# Interface substitutions in a minibinder against a response regulator

A leucine on one of the target's helices stands out in this site, with side chains from both helices of the starting minibinder gathered around it. The target is a response regulator with CheY-like receiver, AAA-type ATPase and DNA-binding domains, and the sequence used may cover only one domain. All structures and binding effects described here are model predictions, not experimental findings.

Target sequence: MPSAAPILTTTFRVGGAKPYVLLVDDHAPSLRQLHQVVKGAGHSCMVASSGAQAVSHCDLQRPQVIVTDLSMPNLDGRGLAHWIRARYPSVPLILMTGEILDPPTLASIRRTFTAVFRKPIDLERFLNCLDRLMPSERLLEPTLTYLPD

Starting binder, 81 residues: SEAEFERRKRVIFERFEIVDEIRSRLYDLMDAVEGADAGSAETDEIARNLERIVRRLNSMSQFLFRLAARIKREHERERRR

The predicted pose of the binder on its target:
Amino acid sequence: MPSAAPILTTTFRVGGAKPYVLLVDDHAPSLRQLHQVVKGAGHSCMVASSGAQAVSHCDLQRPQVIVTDLSMPNLDGRGLAHWIRARYPSVPLILMTGEILDPPTLASIRRTFTAVFRKPIDLERFLNCLDRLMPSERLLEPTLTYLPD
Amino acid sequence: SEAEFERRKRVIFERFEIVDEIRSRLYDLMDAVEGADAGSAETDEIARNLERIVRRLNSMSQFLFRLAARIKREHERERRR
Repeated sequence: MPSAAPILTTTFRVGGAKPYVLLVDDHAPSLRQLHQVVKGAGHSCMVASSGAQAVSHCDLQRPQVIVTDLSMPNLDGRGLAHWIRARYPSVPLILMTGEILDPPTLASIRRTFTAVFRKPIDLERFLNCLDRLMPSERLLEPTLTYLPD
Repeated sequence: SEAEFERRKRVIFERFEIVDEIRSRLYDLMDAVEGADAGSAETDEIARNLERIVRRLNSMSQFLFRLAARIKREHERERRR
């Protein structure tokens, strides 16, 4: 099979921190389902059921990617994104929303968020997006190089 | 003190990692119990026990969030003096 021989990608934990996806959604069944999907795809992740919990996780250890729902009480997804951009401008933000957004609101969201997914989520597109944004953590899984002696 | 603050954050985050892993494994077990099914009194009791354990893990997560908030406030007070 003609594929380039993989270069061993050392998933180097800069500063000793393991990269993870932060999942934010105040609806517990949705958060559980998303958590199972993201872990099943091989990504380390943490969950937050509110904007305040998300802020706490970010302050403890910066996430590699944040996935947030739009509508949450108190600190919603747009408020969280504003907070993140002020403190962690390099962290990609993925928005998941079931709402129909008027063009001005959508334009603002596109300037703030790295990606926007409309519920019900196309899981293949979502996981491909995560794969592009996460470091090659899955490449730490064994890469078998078969060399006959 | 800045080094101590960073150490305390790392310890708390590691505790969140442990709680998340245990919760994930409990959910896997709950899914397996539901799939085996079938409305027996024994499987229902197992499911209820697993749910109780998950609720205690969620309480542990709430404690960790409160601890994180406290060390942050203490650190901010130290910086302002």

Each candidate is made from, and compared with, the best design so far, called the current lead. Substituted residues always belong to the binder, and the residues they contact belong to the target.

## Helix 1 and the surface around target Leu60

The first candidate is K9Q/I12V/D20N. Binder Lys9 and Ile12 rest on target Leu60, Lys9 also hydrogen-bonds to the Asp59 backbone, and Asp20 engages His35 and Lys39. The combination is predicted to be strongly unfavorable for binding. Gln9 and Val12 keep the same partners, while Asn20 trades the Lys39 salt bridge for contacts with Met46 and the Cys45 backbone. These changes do not readily explain so large a loss.

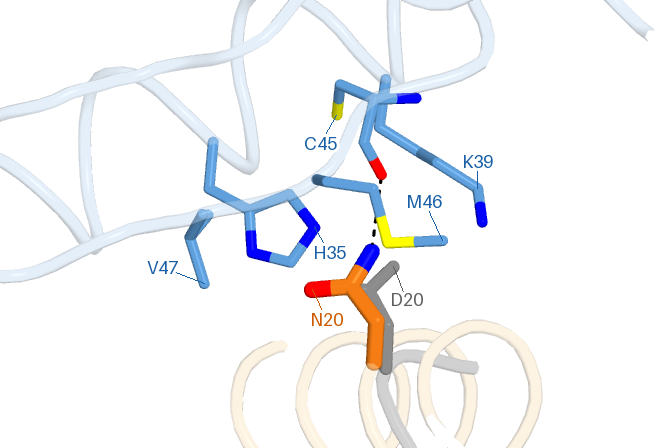
D20N near target His35, Lys39, Cys45 and Met46, with the old side chain gray, the new one orange and target residues blue. Here and below, any dashes link polar atoms that lie close in one sampled model; some don't hold up in repeat predictions, and the text doesn't count them.

K9R/F13N/F16Y changes binder Lys9, beside target Leu60, and two phenylalanines: Phe13 lies against Tyr20, Met46, Leu60 and Gln61, and Phe16 against Met46, His57 and Leu60. In silico, affinity declines sharply relative to the current lead. No reliable binding arrangement emerges, plausibly because a small polar asparagine covers this largely nonpolar patch poorly.

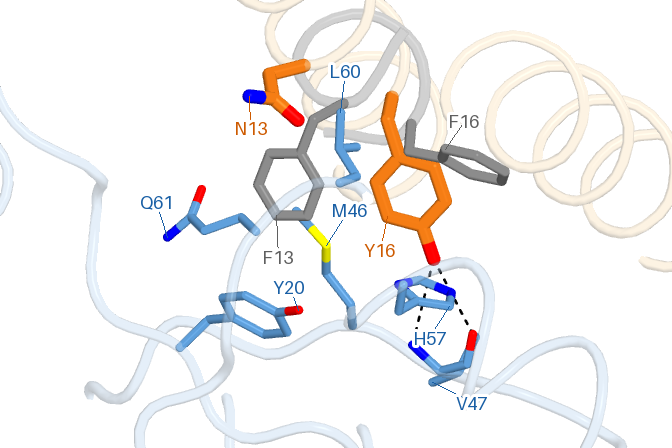
F13N/F16Y with target Tyr20, Met46, His57 and Leu60.

In S24E/Y27S/K72G, binder Ser24 only grazes target His35 and Lys39, Tyr27 leans on Arg32, and Lys72 pairs with Asp59. Per the model, the set probably lowers affinity greatly. The binder's placement becomes uncertain. Removing a ring and a salt bridge could each contribute, as could putting glycine in a helix.

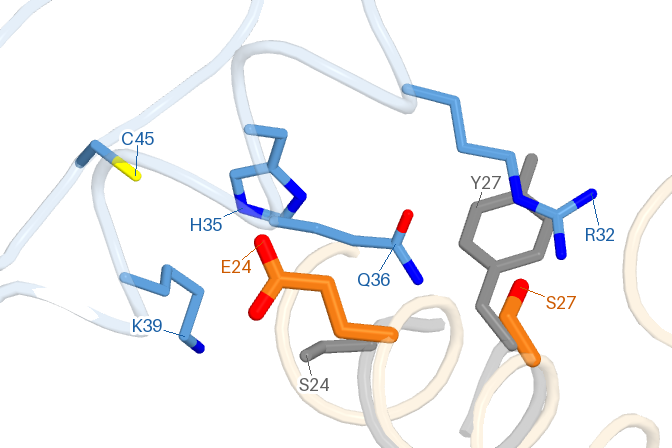
Y27S/S24E overlaid on the lead's pose, near target Arg32, His35 and Lys39.

K9Q/F13M/F16I replaces binder Lys9, Phe13 and Phe16, which all touch target Leu60. The predicted result is much poorer binding, with no dependable pose. Methionine and isoleucine are both hydrophobic, which hints that ring shape matters too, although K9Q confounds the comparison.

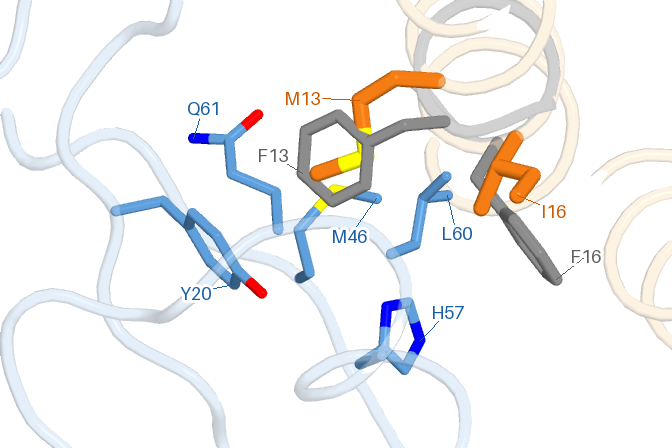
F13M/F16I with target Tyr20, Met46, His57 and Leu60.

## The two helices along target Met46 and Gln53

D20N/N58D/F65A alters binder Asp20, the partner of target His35 and Lys39, along with Asn58, which has no steady contact, and Phe65, which covers Gln53, Ser56 and His57. Predicted binding rises, and this candidate becomes the current lead. Asn20 meets Met46 and hydrogen-bonds to the Cys45 backbone, while Asp58 just reaches Gln53. Ala65 sits against Gln53, with a backbone hydrogen bond to Ser56. Binder Arg23, Ser24 and Tyr27 gain contacts with target Val47, Lys39 and His35, respectively, though binder Glu21 loses its salt bridge to Lys39. The smaller residue at 65 may let the helices settle closer. D20N also appears in the first candidate, so it does not guarantee a gain.

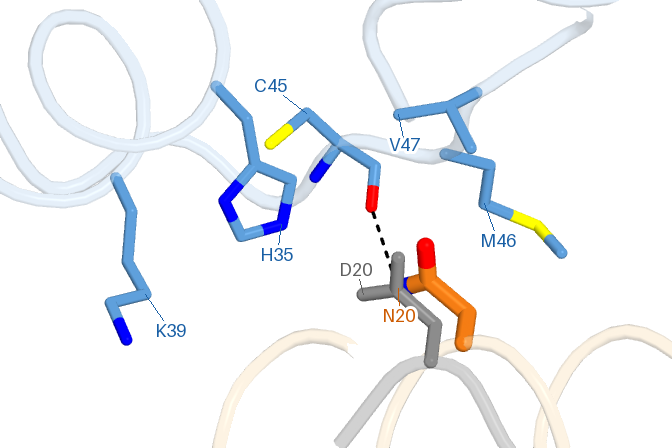
D20N among target His35, Lys39, Cys45, Met46 and Val47.

F13V/S61F/A65E replaces binder Phe13 on the target's Met46–Leu60 patch, Ser61 at the fringe of Gln53, and Ala65 beside Gln53 and Ser56. It is predicted to be highly unfavorable for binding. The model cannot place the binder with confidence. Valine may underfill the patch while the larger residues crowd helix 2.

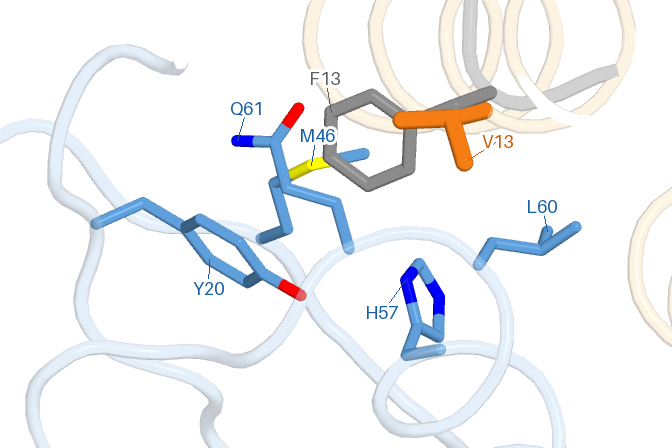
F13V overlaid on the lead's pose, with target Tyr20, Met46 and Leu60.

F13K/D28N/A65T again changes binder Phe13 and Ala65, plus Asp28, which bonds to target Gln36 and Lys39. Computed affinity falls far below that of the current lead. Lys13 reaches Leu60, Gln61 and the Gly16 backbone but leaves Tyr20 and Met46. Asn28 retains Gln36 without the salt bridge, and Thr65 shifts to Ala52. Lost nonpolar cover and charge pairing are both likely costs.

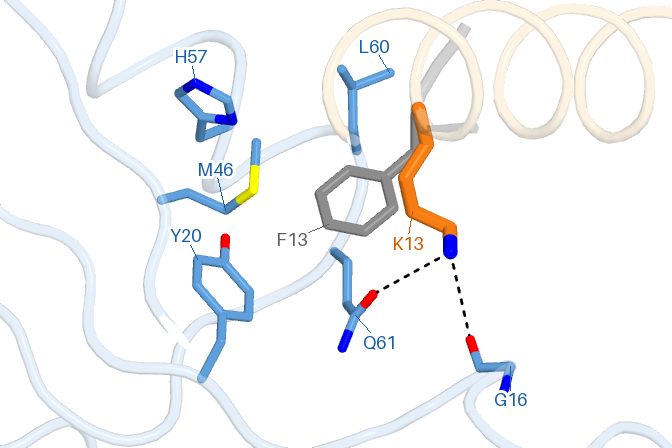
F13K with target Gly16, Met46, Leu60 and Gln61.

F13W/Q62R/A65S varies the same Phe13 and Ala65 contacts, together with binder Gln62, which brushes target Gln53. Per the model, it probably does not alter affinity, and the lead is retained. Trp13 keeps the phenylalanine's partners and adds His57, Ser65 behaves like alanine, and Arg62 stays peripheral. A broad ring at 13 and a small side chain at 65 appear to preserve the fit.

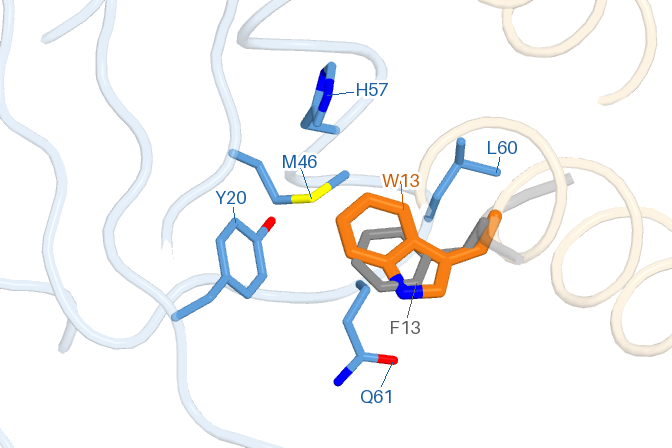
F13W with target Tyr20, Met46, His57, Leu60 and Gln61.

## The ends and middle of the binding face

In K9T/E34W/K72Y, binder Lys9 touches target Leu60, while Glu34 and Lys72 form salt bridges with Arg32 and Asp59. The prediction is far poorer binding. No trustworthy pose is found, perhaps because bulky rings replace charge pairs at both ends of the interface at once.

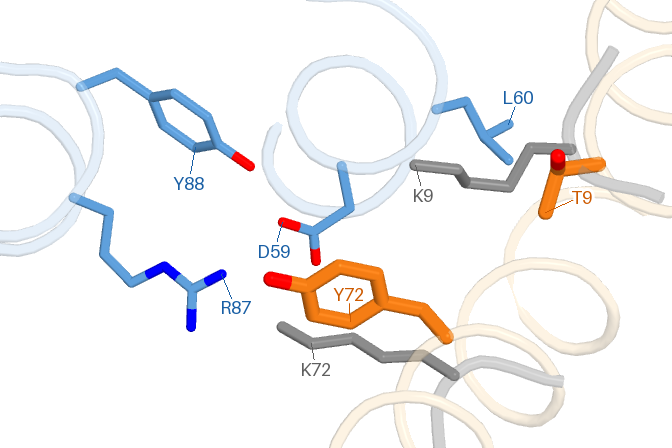
K72Y/K9T overlaid on the lead's pose, near target Asp59, Leu60 and Arg87.

F13N/F16N/N20W changes binder Phe13 and Phe16, both on target Leu60, and Asn20, which holds the Cys45 backbone. Modelled binding drops steeply, and the arrangement is left unresolved. The asparagines probably strip away the hydrophobic center, while tryptophan may not fit against the target strand.

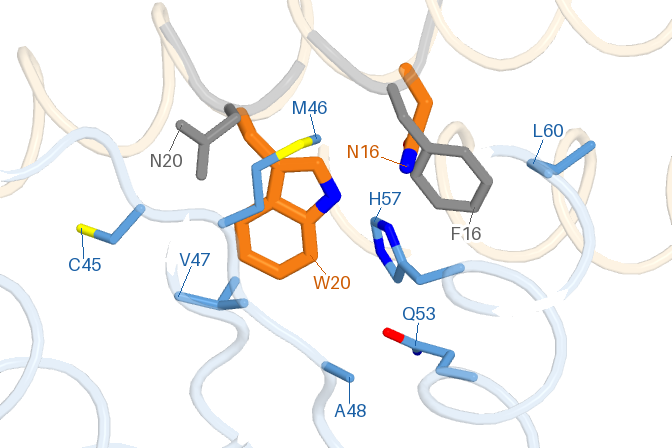
N20W/F16N overlaid on the lead's pose, with target Cys45, Met46, His57 and Leu60.

F13T/Y27W/S61D replaces binder Phe13 on the central patch, Tyr27 against target Arg32, His35 and Gln36, and Ser61 near Gln53. The set is predicted to be unfavorable for binding. Thr13 scarcely reaches Leu60 and Gln61, Trp27 keeps Arg32 and His35 but loses Gln36, and Asp61 remains marginal. Reduced packing at 13 is a likely contributor.

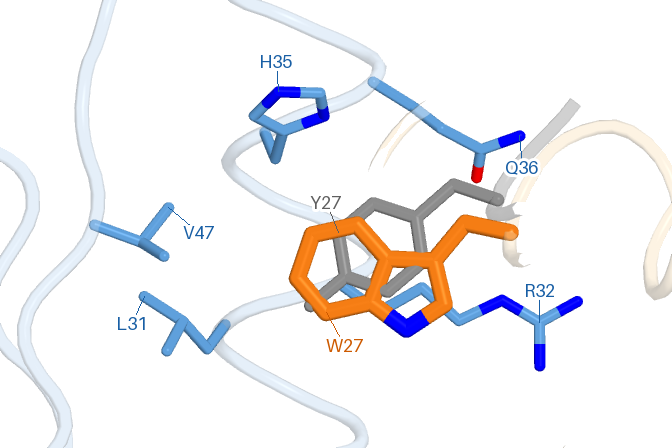
Y27W with target Arg32, His35 and Gln36.

F13Y/D28E/A68R changes binder Phe13 and Ala68, both on target Leu60, and Asp28, the partner of Gln36 and Lys39. In silico, affinity declines greatly relative to the current lead. The binder adopts a different pose, with Tyr13 on Glu124, Arg68 paired with Glu124 and Asp131, and Glu28 lacking a steady partner. Arginine may be too large for the original site, so tyrosine cannot be judged separately.

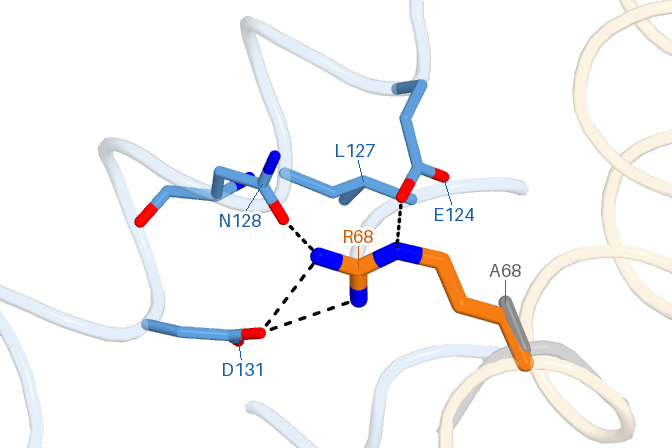
A68R with target Glu124, Leu127, Asn128 and Asp131, the lead overlaid on the candidate's pose.

In F16L/N20L/Q62Y, binder Phe16 lies on target His57 and Leu60, Asn20 engages Cys45 and Met46, and Gln62 skims Gln53. The model suggests much lower affinity. The pose changes here too, bringing both leucines to Leu123 and Tyr62 to Gln36, Lys39 and Gly40. Losing the ring and the hydrogen bond to the strand may weaken the original docking.

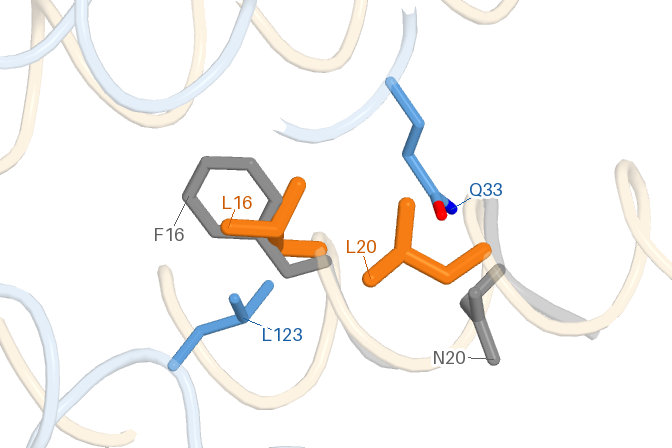
N20L/F16L with target Gln33 and Leu123, the lead overlaid on the candidate's pose.

## The polar rim at target Arg32, Gln53 and Asp59

E17L/E34Q/Q62L replaces binder Glu17 beside target Met46, Glu34 paired with Arg32, and Gln62 at the edge of Gln53. The expected outcome is far poorer binding. Leu17 keeps Met46 and adds Phe12, Gln34 makes only a hydrogen bond to Arg32, and Leu62 hardly engages. The lost salt bridge may matter, but the contacts leave the size of the effect unexplained.

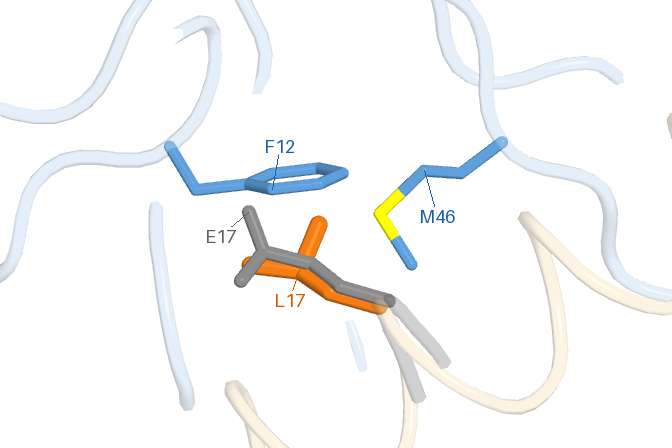
E17L with target Phe12 and Met46.

S61N/Q62D/K72M changes binder Ser61 and Gln62, both barely reaching target Gln53, and Lys72, which pairs with Asp59 but lies near the positive Arg87. Computed binding rises, making this the current lead. Asn61 now packs against Gln53, Asp62 hydrogen-bonds to it, and binder Asp58 gains a hydrogen bond to Ser49. Met72 keeps contact with Asp59 without the repulsion from Arg87. Firmer polar contacts and relief of that repulsion may together outweigh the lost salt bridge.

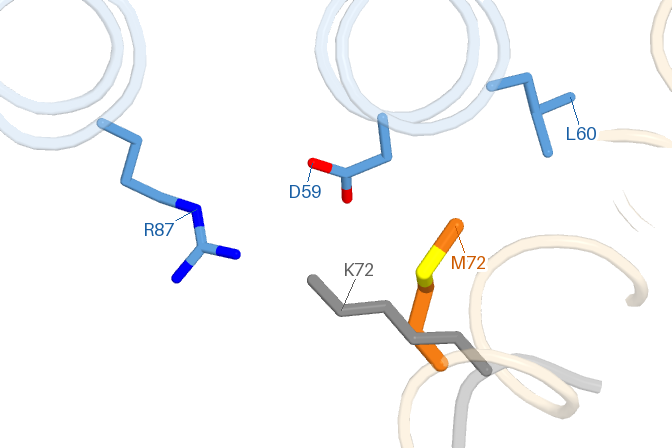
K72M with target Asp59, Leu60 and Arg87.

K9H/E34K/A65L alters binder Lys9 on target Leu60, Glu34 paired with Arg32, and Ala65 against Gln53 and Ser56. It is predicted to be strongly unfavorable for binding, and no convincing pose results. Lysine would face a like charge at Arg32, and leucine may crowd the close approach of helix 2.

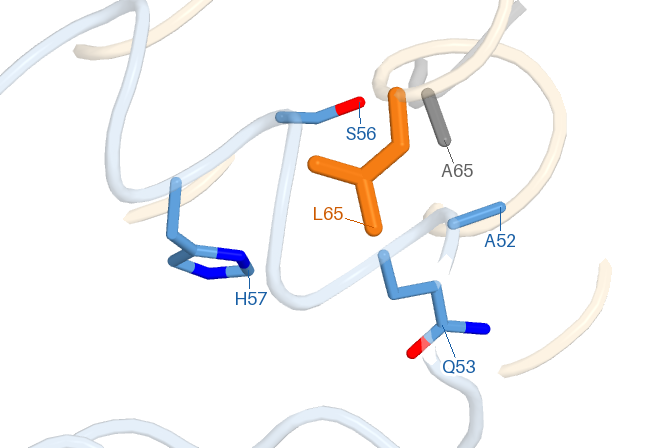
A65L overlaid on the lead's pose, with target Ala52, Gln53, Ser56 and His57.

## The interface as a whole

The best design carries D20N/N58D/S61N/Q62D/F65A/K72M. It is predicted to bind far better than the starting binder, with a confidently modelled interface.

Final binder: SEAEFERRKRVIFERFEIVNEIRSRLYDLMDAVEGADAGSAETDEIARNLERIVRRLDSMNDFLARLAARIMREHERERRR

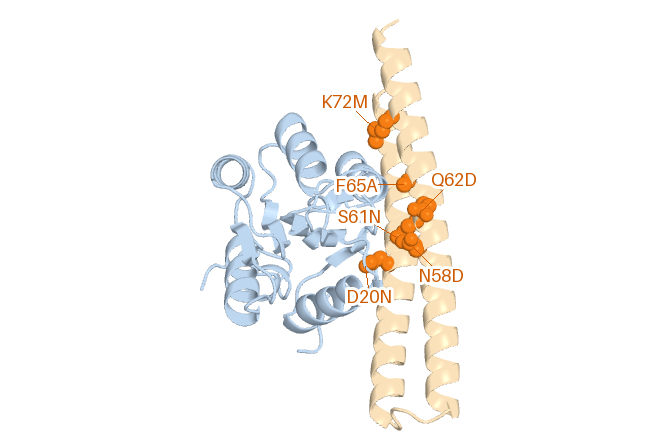
The final complex, with the target pale blue, the binder pale orange and side chains that differ from the start as orange spheres.

Because substitutions come in groups, preferences at single positions are inferences. The predictions favor aromatic cover of the target's Tyr20, Met46, His57 and Leu60 by binder Phe13 and Phe16, with tryptophan apparently tolerated at 13. Binder Lys9, Ile12 and Ala68 complete the packing around Leu60. Position 65 appears to need a small residue, alanine or serine.

Around this center, the predictions favor binder Asn20 at the target's Cys45 backbone, Tyr27 against Arg32 and His35, and acids at 28, 31 and 34 facing Lys39 and Arg32. On helix 2, they favor short polar side chains at 58, 61 and 62 around target Gln53, and an uncharged methionine at 72 near Asp59 and Arg87. They argue against nonaromatic residues at 13 or 16, bulk at 20, 65 or 68, and loss or reversal of the negative charge facing target Arg32 and Lys39 from positions 28 and 34.